# Nanobody design against a rosid Fe2OG dioxygenase domain-containing protein

Target, an Fe2OG dioxygenase domain-containing protein from rosids (possibly a single domain of it): MEAVDMKVLFDEGHQGMRMNYYPPCPQPELAIGLNSHSDAVGLTILLQVNEMEGLQIRQNGIWIPVKPLHNAFVVNIGDILEIVTNSIYRSIEHRATVNSERERLSIATFYSPKLDGDMGPAPSLVKPERPALFKRIGVADYFKGFFSRELRGKSYVDAMRI

Starting nanobody: QVQLQESGGGLVQAGGSLRLSCAASGRGSSDLDMAWFRQTPGKEREFVAAIRWIGDVPLYADSVKGRLTISRGNAKNTVSLQMNVLKPDDTAVYYCAASRPGQNSPYAYWGQGTQVTVSS

Computed backbone of the complex, before any changes:
């Protein structure tokens, strides 16, 4: 993928931030964070503020905890990056967990392309042996479709496949 | 954690109006993207309208544009669906749905639904 392709896509893009607080839970097996999902944005940068485990990712049908590392951010690939990289980078299904001993605090920053742009597999990544796997769509229409659907897991990125 | 409760459904004649309300309660209920979906028997739930927490930007299904209006209440943890010029095709169970803003995640929270019946 050419650097100019990334710059054109995300130049003047959107950024959001959310603080998440999970208090201690007496029965953590009954407490449910958000349902498992992938992020519809391009990229999510997560800081686990008090270094308490609580993020899990799904790989090969298994839930794997993401251990907090001192002075490190967690970088989650979102659905837009899966689309523009033609599945070379895949968005990650993840969930939040709680525990009975301590609260957990995290800060997530979300990065998305500019709404008046369009997106699809980068031309430099589309080859005869790897044809475009996703349709092209306006970024605004992409998010309109996301907010107008009942979605689970990675169902929206699957809806964008050709 | 977030709980949604719909109200305001009922029976109305074609051409009439109803106002539905959805109240969110529980931890994390004060800053939600919220939406209305509806379902008739034998069909999947269908999108009706949504309102984003940031900017209060509404979104409507084409089939209801111009007749239905989504708005946020004074308490920000409530949304309303004003339904005008109702048609028999609007008969359905109406569900409130919510998600946390900024994560762009699927709607995770759902109400129990309220029945709207539009008679000819």
């Amino acid at each position: 993928m050419e650097a100019v392709d990334m710059k054109v896509l995300f130049d003047e893009g959107h950024q959001g931030m959310r603080m998440n607080y999970y208090p201690p839970c007496p029965q953590p097996e009954l407490a449910i964070g958000l349902n498992s999902h992938s992020d519809a944005v391009g990229l999510t940068i997560l800081l686990q503020v008090n270094e308490m485990e609580g993020l899990q990712i799904r790989q090969n049908g298994i839930w794997i905890p993401v251990k907090p590392l001192h002075n490190a951010f967690v970088v989650n690939i979102g659905d837009i990056l899966e689309i523009v990289t033609n599945s070379i980078y895949r968005s990650i299904e993840h969930r939040a967990t709680v525990n009975s001993e301590r609260e957990r605090l995290s800060i997530a920053t979300f990065y998305s392309p500019k709404l008046d742009g369009d997106m699809g597999p980068a031309p430099s990544l589309v080859k005869p042996e790897r044809p475009a796997l996703f349709k092209r769509i306006g970024v605004a229409d992409y998010f309109k479709g996301f907010f107008s659907r009942e979605l689970r897991g990675k169902s929206y990125v699957d809806a964008m496949r050709i | 954690q977030v709980q949604l409760q719909e109200s305001g459904g009922g029976l109305v004649q074609a051409g009439g109006s109803l106002r539905l309300s959805c109240a969110a309660s529980g931890r994390g209920s004060s800053d939600l993207d919220m939406a209305w979906f509806r379902q008739t028997p034998g069909k999947e739930r269908e999108f009706v309208a949504a309102i984003r927490w940031i900017g209060d930007v509404p979104l409507y299904a084409d089939s209801v544009k111009g007749r239905l209006t989504i708005s946020r209440g004074n308490a920000k943890n409530t949304v309303s669906l004003q339904m005008n010029v109702l048609k028999p095709d609007d008969t359905a169970v109406y569900y409130c749905a919510a998600s946390r803003p900024g994560q762009n995640s699927p709607y995770a929270y759902w109400g129990q639904g309220t029945q709207v019946t539009v008679s000819s």

The site combined target strands carrying R18 and F110, a loop containing H37 and V41, and a helix-and-loop stretch from K144 to L151. The nanobody met it with all three CDRs and several framework residues. Numbering is sequential along each chain and follows no antibody scheme. All structures and outcomes here were computed, and none was tested experimentally.

## 1. Positions 52 and 102

The mutant combined R to S at position 52 (CDR2) with G to D at position 102 (CDR3). R52 had rested against target F147, while G102 only grazed target F110. Predicted affinity was lower than for the starting design. No reliable pose emerged, leaving the cause open, though serine would offer an aromatic ring little to pack against.

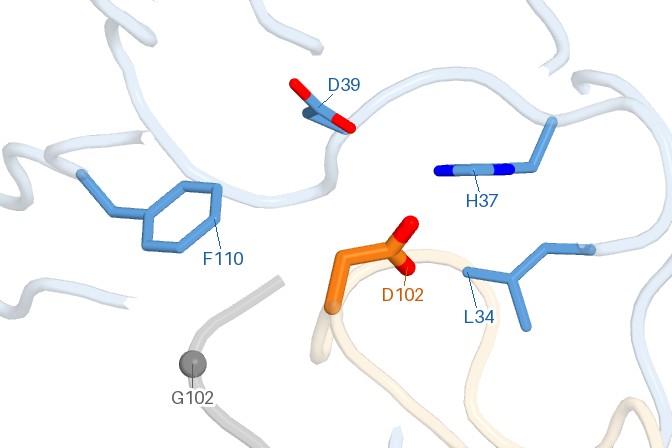
G to D at position 102, overlaid on the earlier pose near target H37, D39 and F110, with the old side chain gray, the new one orange and target residues blue. Each close-up shows one of several predicted models, with close polar atoms joined by dashes; the text goes by what most predictions agree on, which may be fewer bonds.

## 2. Positions 52 and 105

Here the edits were R to E at position 52, beside target F147, and S to R at position 105, where the CDR3 serine had touched target H37. Predicted affinity fell sharply. The complex could not be modelled with confidence, and this mutant alone could not separate the charge reversal from the added bulk.

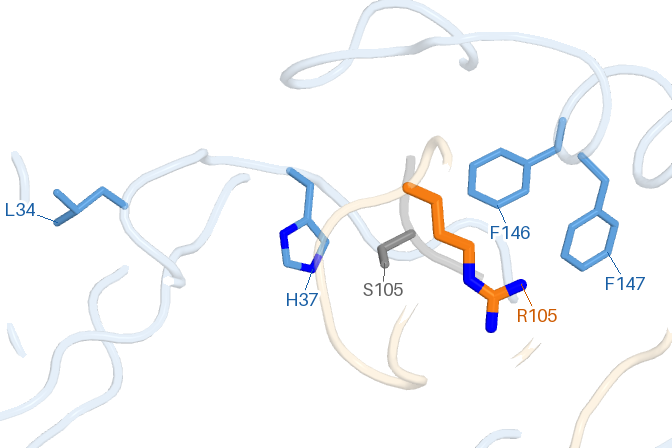
S to R at position 105, with target L34, H37, F146 and F147.

## 3. Positions 31 and 52

D to L at position 31 (CDR1) came with R to G at position 52. D31 had formed a salt bridge with target R18, and R52 had contacted target F147. The result was a large predicted loss, with no dependable pose. Leucine cannot form a salt bridge and glycine has no side chain, so either edit may have contributed.

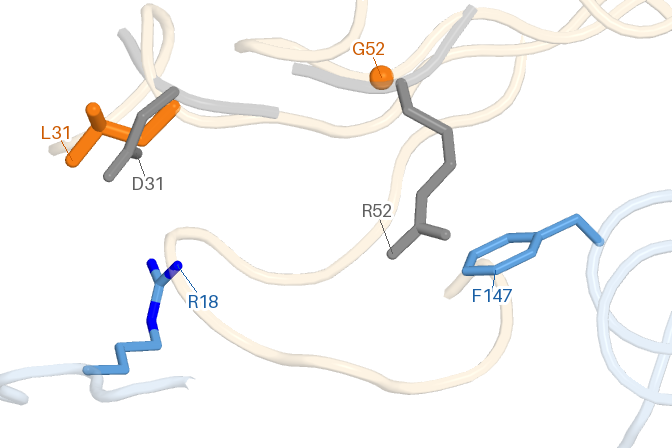
D to L at position 31 and R to G at position 52, overlaid on the earlier pose with target R18 and F147.

## 4. Positions 31 and 105

This mutant paired D to Y at position 31 with S to G at position 105, replacing the partners of target R18 and H37, respectively. It was far inferior by the score, and its placement was uncertain. Both replacements of D31 removed its negative charge, suggesting that the salt bridge mattered, but neither was tested alone.

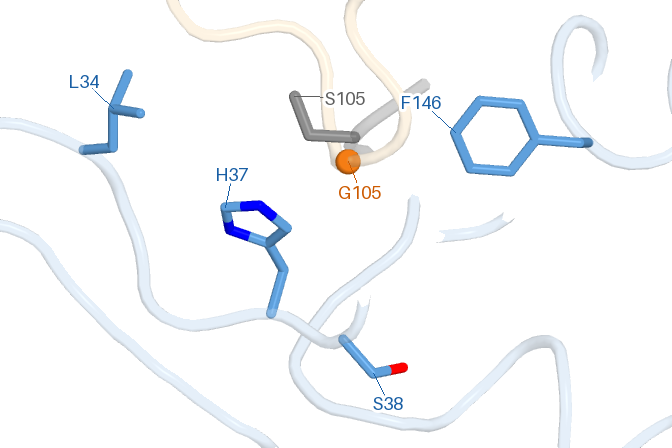
S to G at position 105, with target L34, H37, S38 and F146.

## 5. Position 52

R to E at position 52 was made by itself, changing the residue that lay against target F147. The edit was expected to reduce affinity. Although no trustworthy pose was available, a short acidic side chain plausibly suits a phenyl ring less well than arginine, with its long hydrocarbon stem and positive charge.

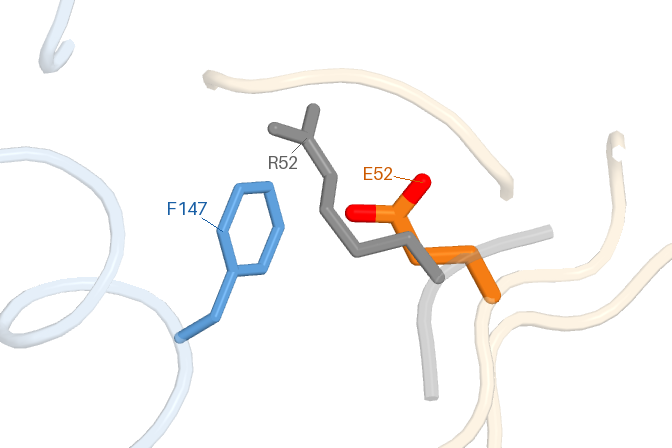
R to E at position 52, with target F147.

## 6. Position 103

The edit was Q to M at position 103, where the CDR3 glutamine had leaned on target F110. Predicted affinity was essentially unchanged, and the starting design remained the running best. Methionine touched target H37 instead, perhaps trading one contact for another of similar value.

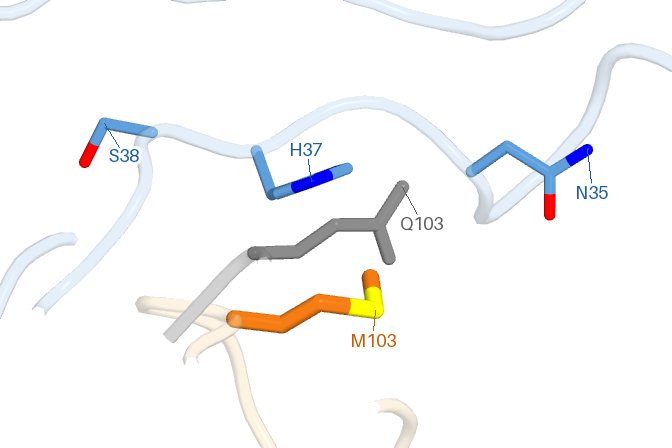
Q to M at position 103, with the old binder overlaid on the new pose beside target N35, H37 and S38.

## 7. Positions 52 and 104

R to Y at position 52 accompanied N to L at position 104 (CDR3). The arginine had met target F147, and the asparagine target V41 and F146. Predicted affinity fell, and the pose was unreliable. Hydrophobic neighbors might seem to suit both replacements, so the original contacts did not explain the result.

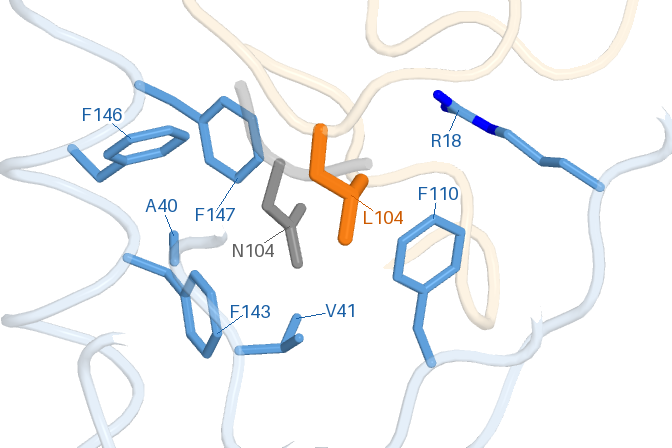
N to L at position 104, among target residues including A40, V41, F110 and F146.

## 8. Position 102

G to Y at position 102 put a large ring where glycine had scarcely reached target F110. The mutant was about level by the score and was not kept. Y102 packed against target V41 and F110 and made a backbone hydrogen bond with target A40. Meanwhile, the salt bridge from framework R45 to target E150 disappeared, possibly offsetting those additions.

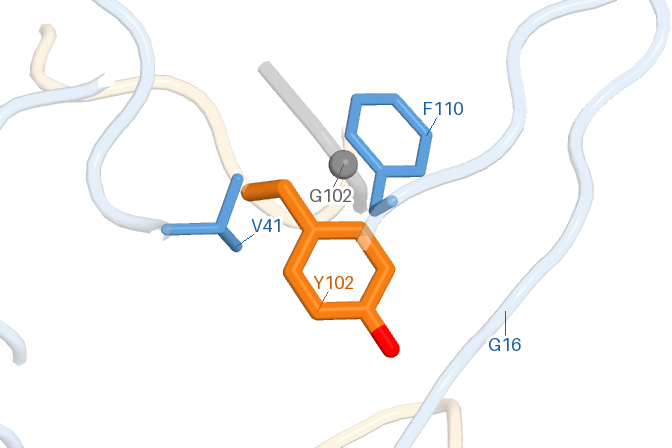
G to Y at position 102, with the old binder overlaid on the new pose beside target G16, V41 and F110.

## 9. Positions 52 and 105

The edits were R to N at position 52, next to target F147, and S to N at position 105, next to target H37. Together they gave a predicted loss and no convincing pose. A short polar residue may again have covered F147 poorly, although the two effects could not be separated.

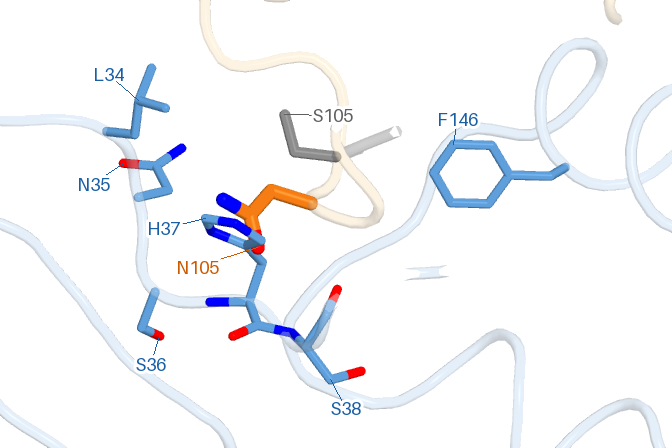
S to N at position 105, overlaid on the earlier pose near target L34, N35, H37 and S38.

## 10. Positions 52 and 105

R to M at position 52 was combined with S to R at position 105, where the old residues had touched target F147 and H37, respectively. Predicted affinity was much higher, and this mutant became the running best.

M52 packed against both F143 and F147 of the target, and R105 reached target N35 as well as H37. In CDR2, W53 gained contact with target M17 and I54 with target Q15 and F110, while L59 left target K144. A flexible, nonpolar methionine probably fitted the paired phenylalanines and let CDR2 settle closer. Mutant 2 differed only in having glutamate at 52, so that position mattered greatly alongside R105. The arginine's own contribution remained unknown.

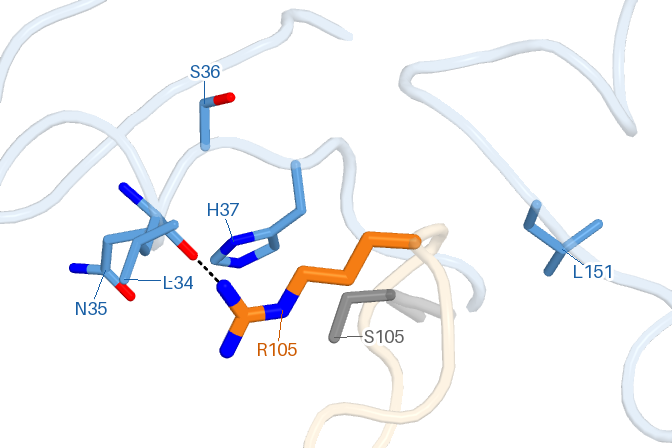
S to R at position 105, with the old binder overlaid on the new pose beside target L34, N35, H37 and L151.

## 11. Position 101

With M52 and R105 in place, the edit was P to A at position 101 (CDR3). In the running best, this proline only brushed target R18. Predicted affinity rose, and the edit was carried forward. A101 made a backbone hydrogen bond to R18, while binder D31 gained packing against R18 and binder F37 against target S148. Removing the proline ring may have let the loop adjust to its new surroundings.

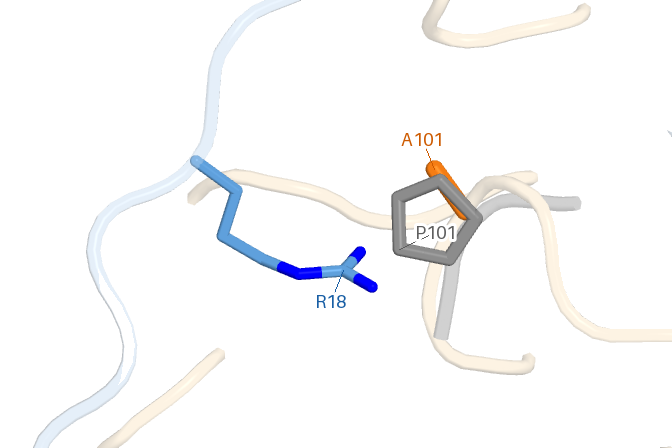
P to A at position 101, with target R18.

## 12. Position 33

D to E at position 33 lengthened a CDR1 side chain that sat against target F147. This was expected to reduce affinity. E33 kept that contact and M52 gained one with target L115, but binder I54 lost target F110 and binder V57 lost target H14. The extra methylene may have nudged CDR2 out of place.

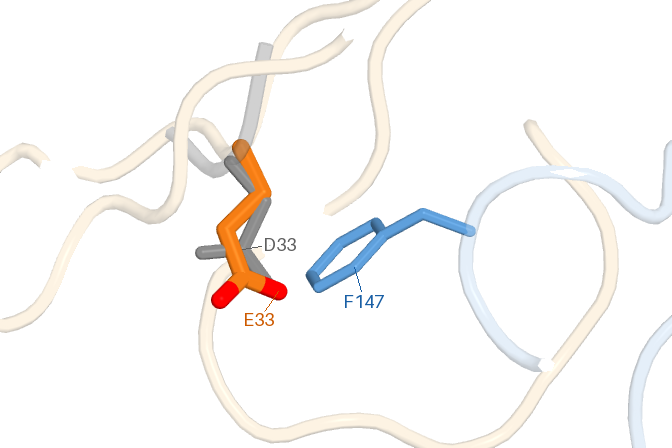
D to E at position 33, with target F147.

## 13. Position 99

The edit S to T at position 99 altered a CDR3 residue that was hydrogen-bonded to target R152. Predicted affinity hardly moved, and the running best stood. Threonine had no consistent contact with the target, suggesting that the serine's bond contributed little.

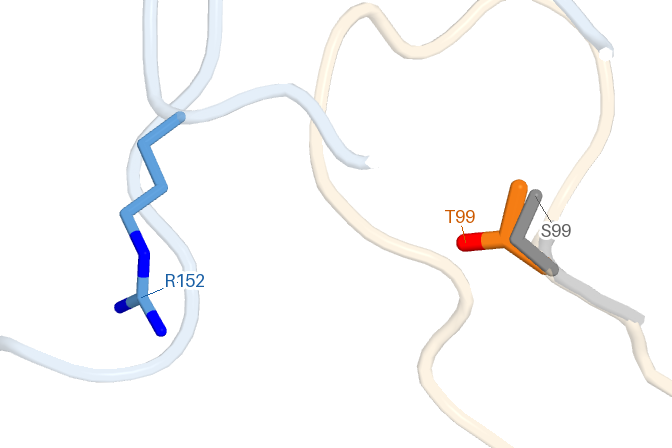
S to T at position 99, with target R152.

## 14. Positions 52 and 54

This CDR2 mutant carried M to W at position 52 and I to Y at position 54. M52 had contacted target F143 and F147, and I54 target H14, Q15 and F110. Predicted affinity was far lower.

W52 kept both phenylalanines and added target S112 and L115, while Y54 met target H14, G16, V41 and F110. Elsewhere, binder F37, S99 and N104 lost their contacts with target E150, R152 and G153, respectively. The extra bulk may have tilted the nanobody away from that loop, though neither edit was isolated.

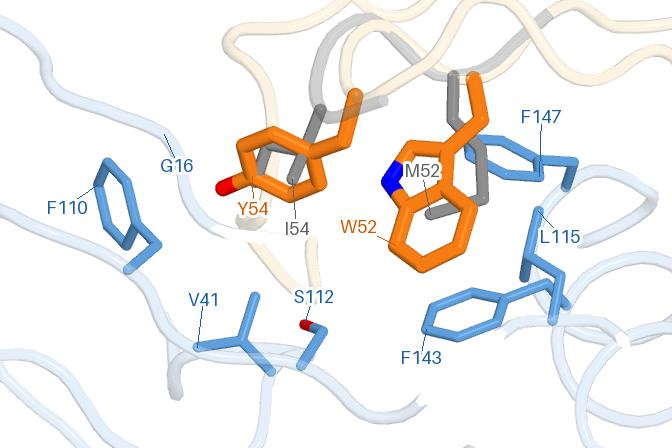
M to W at position 52 and I to Y at position 54, among target residues including V41, F110, F143 and F147.

## 15. Positions 54 and 102

I to A at position 54 was paired with G to R at position 102. I54 had lain against target H14, Q15 and F110, and G102 had a backbone hydrogen bond with target A40. The pair produced a large predicted loss.

A54 made no lasting contact. R102 kept the backbone bond and packed against target V41 and F110, but binder R45, V57 and P106 lost packing with target E150, H14 and L151, respectively. Since tyrosine at 102 had been tolerated in the starting design, lost isoleucine packing or the added charge seemed likelier causes than bulk alone.

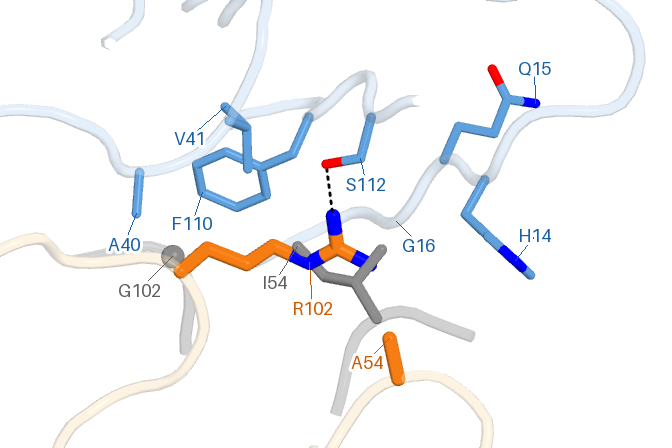
I to A at position 54 and G to R at position 102, among target residues including H14, Q15, A40 and F110.

## The overall best and what the target favored

Mutant 11 was the overall best, carrying R to M at position 52, P to A at position 101 and S to R at position 105. Its predicted affinity was far higher than that of the starting design, and its interface was modelled with moderate confidence.

Final nanobody: QVQLQESGGGLVQAGGSLRLSCAASGRGSSDLDMAWFRQTPGKEREFVAAIMWIGDVPLYADSVKGRLTISRGNAKNTVSLQMNVLKPDDTAVYYCAASRAGQNRPYAYWGQGTQVTVSS

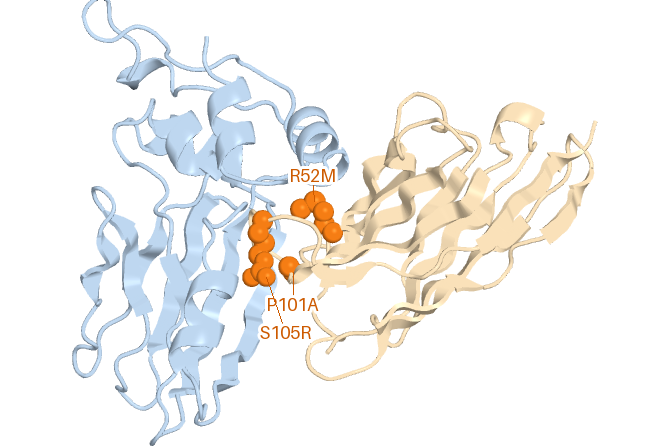
The final complex, with the target pale blue, the binder pale orange and side chains that differ from the start as orange spheres.

The predictions favored nonpolar cover for target F143 and F147, supplied by a flexible methionine at binder position 52 with help from L59. Beside it, a medium-sized hydrophobic residue, I54, suited target H14, Q15 and F110. Acidic D31 paired with target R18, and framework R45 and D62 with target E150 and K144.

In CDR3, the predictions preferred alanine to proline at 101 once M52 and R105 were present. Polar N104 hydrogen-bonded to target S38, D79 and G153, R105 reached target L34, H37 and R152, and Y107 bonded to the backbone of target F147 and E150. Positions 99, 102 and 103 each tolerated a replacement without a predicted gain.

The predictions argued against glutamate at 33 or 52. On the weaker evidence of paired edits, they also disfavored small or aromatic residues at 52 and 54, charge at 102, leucine at 104 and loss of the acid at 31. Added local contacts brought no predicted benefit when others were lost across the interface.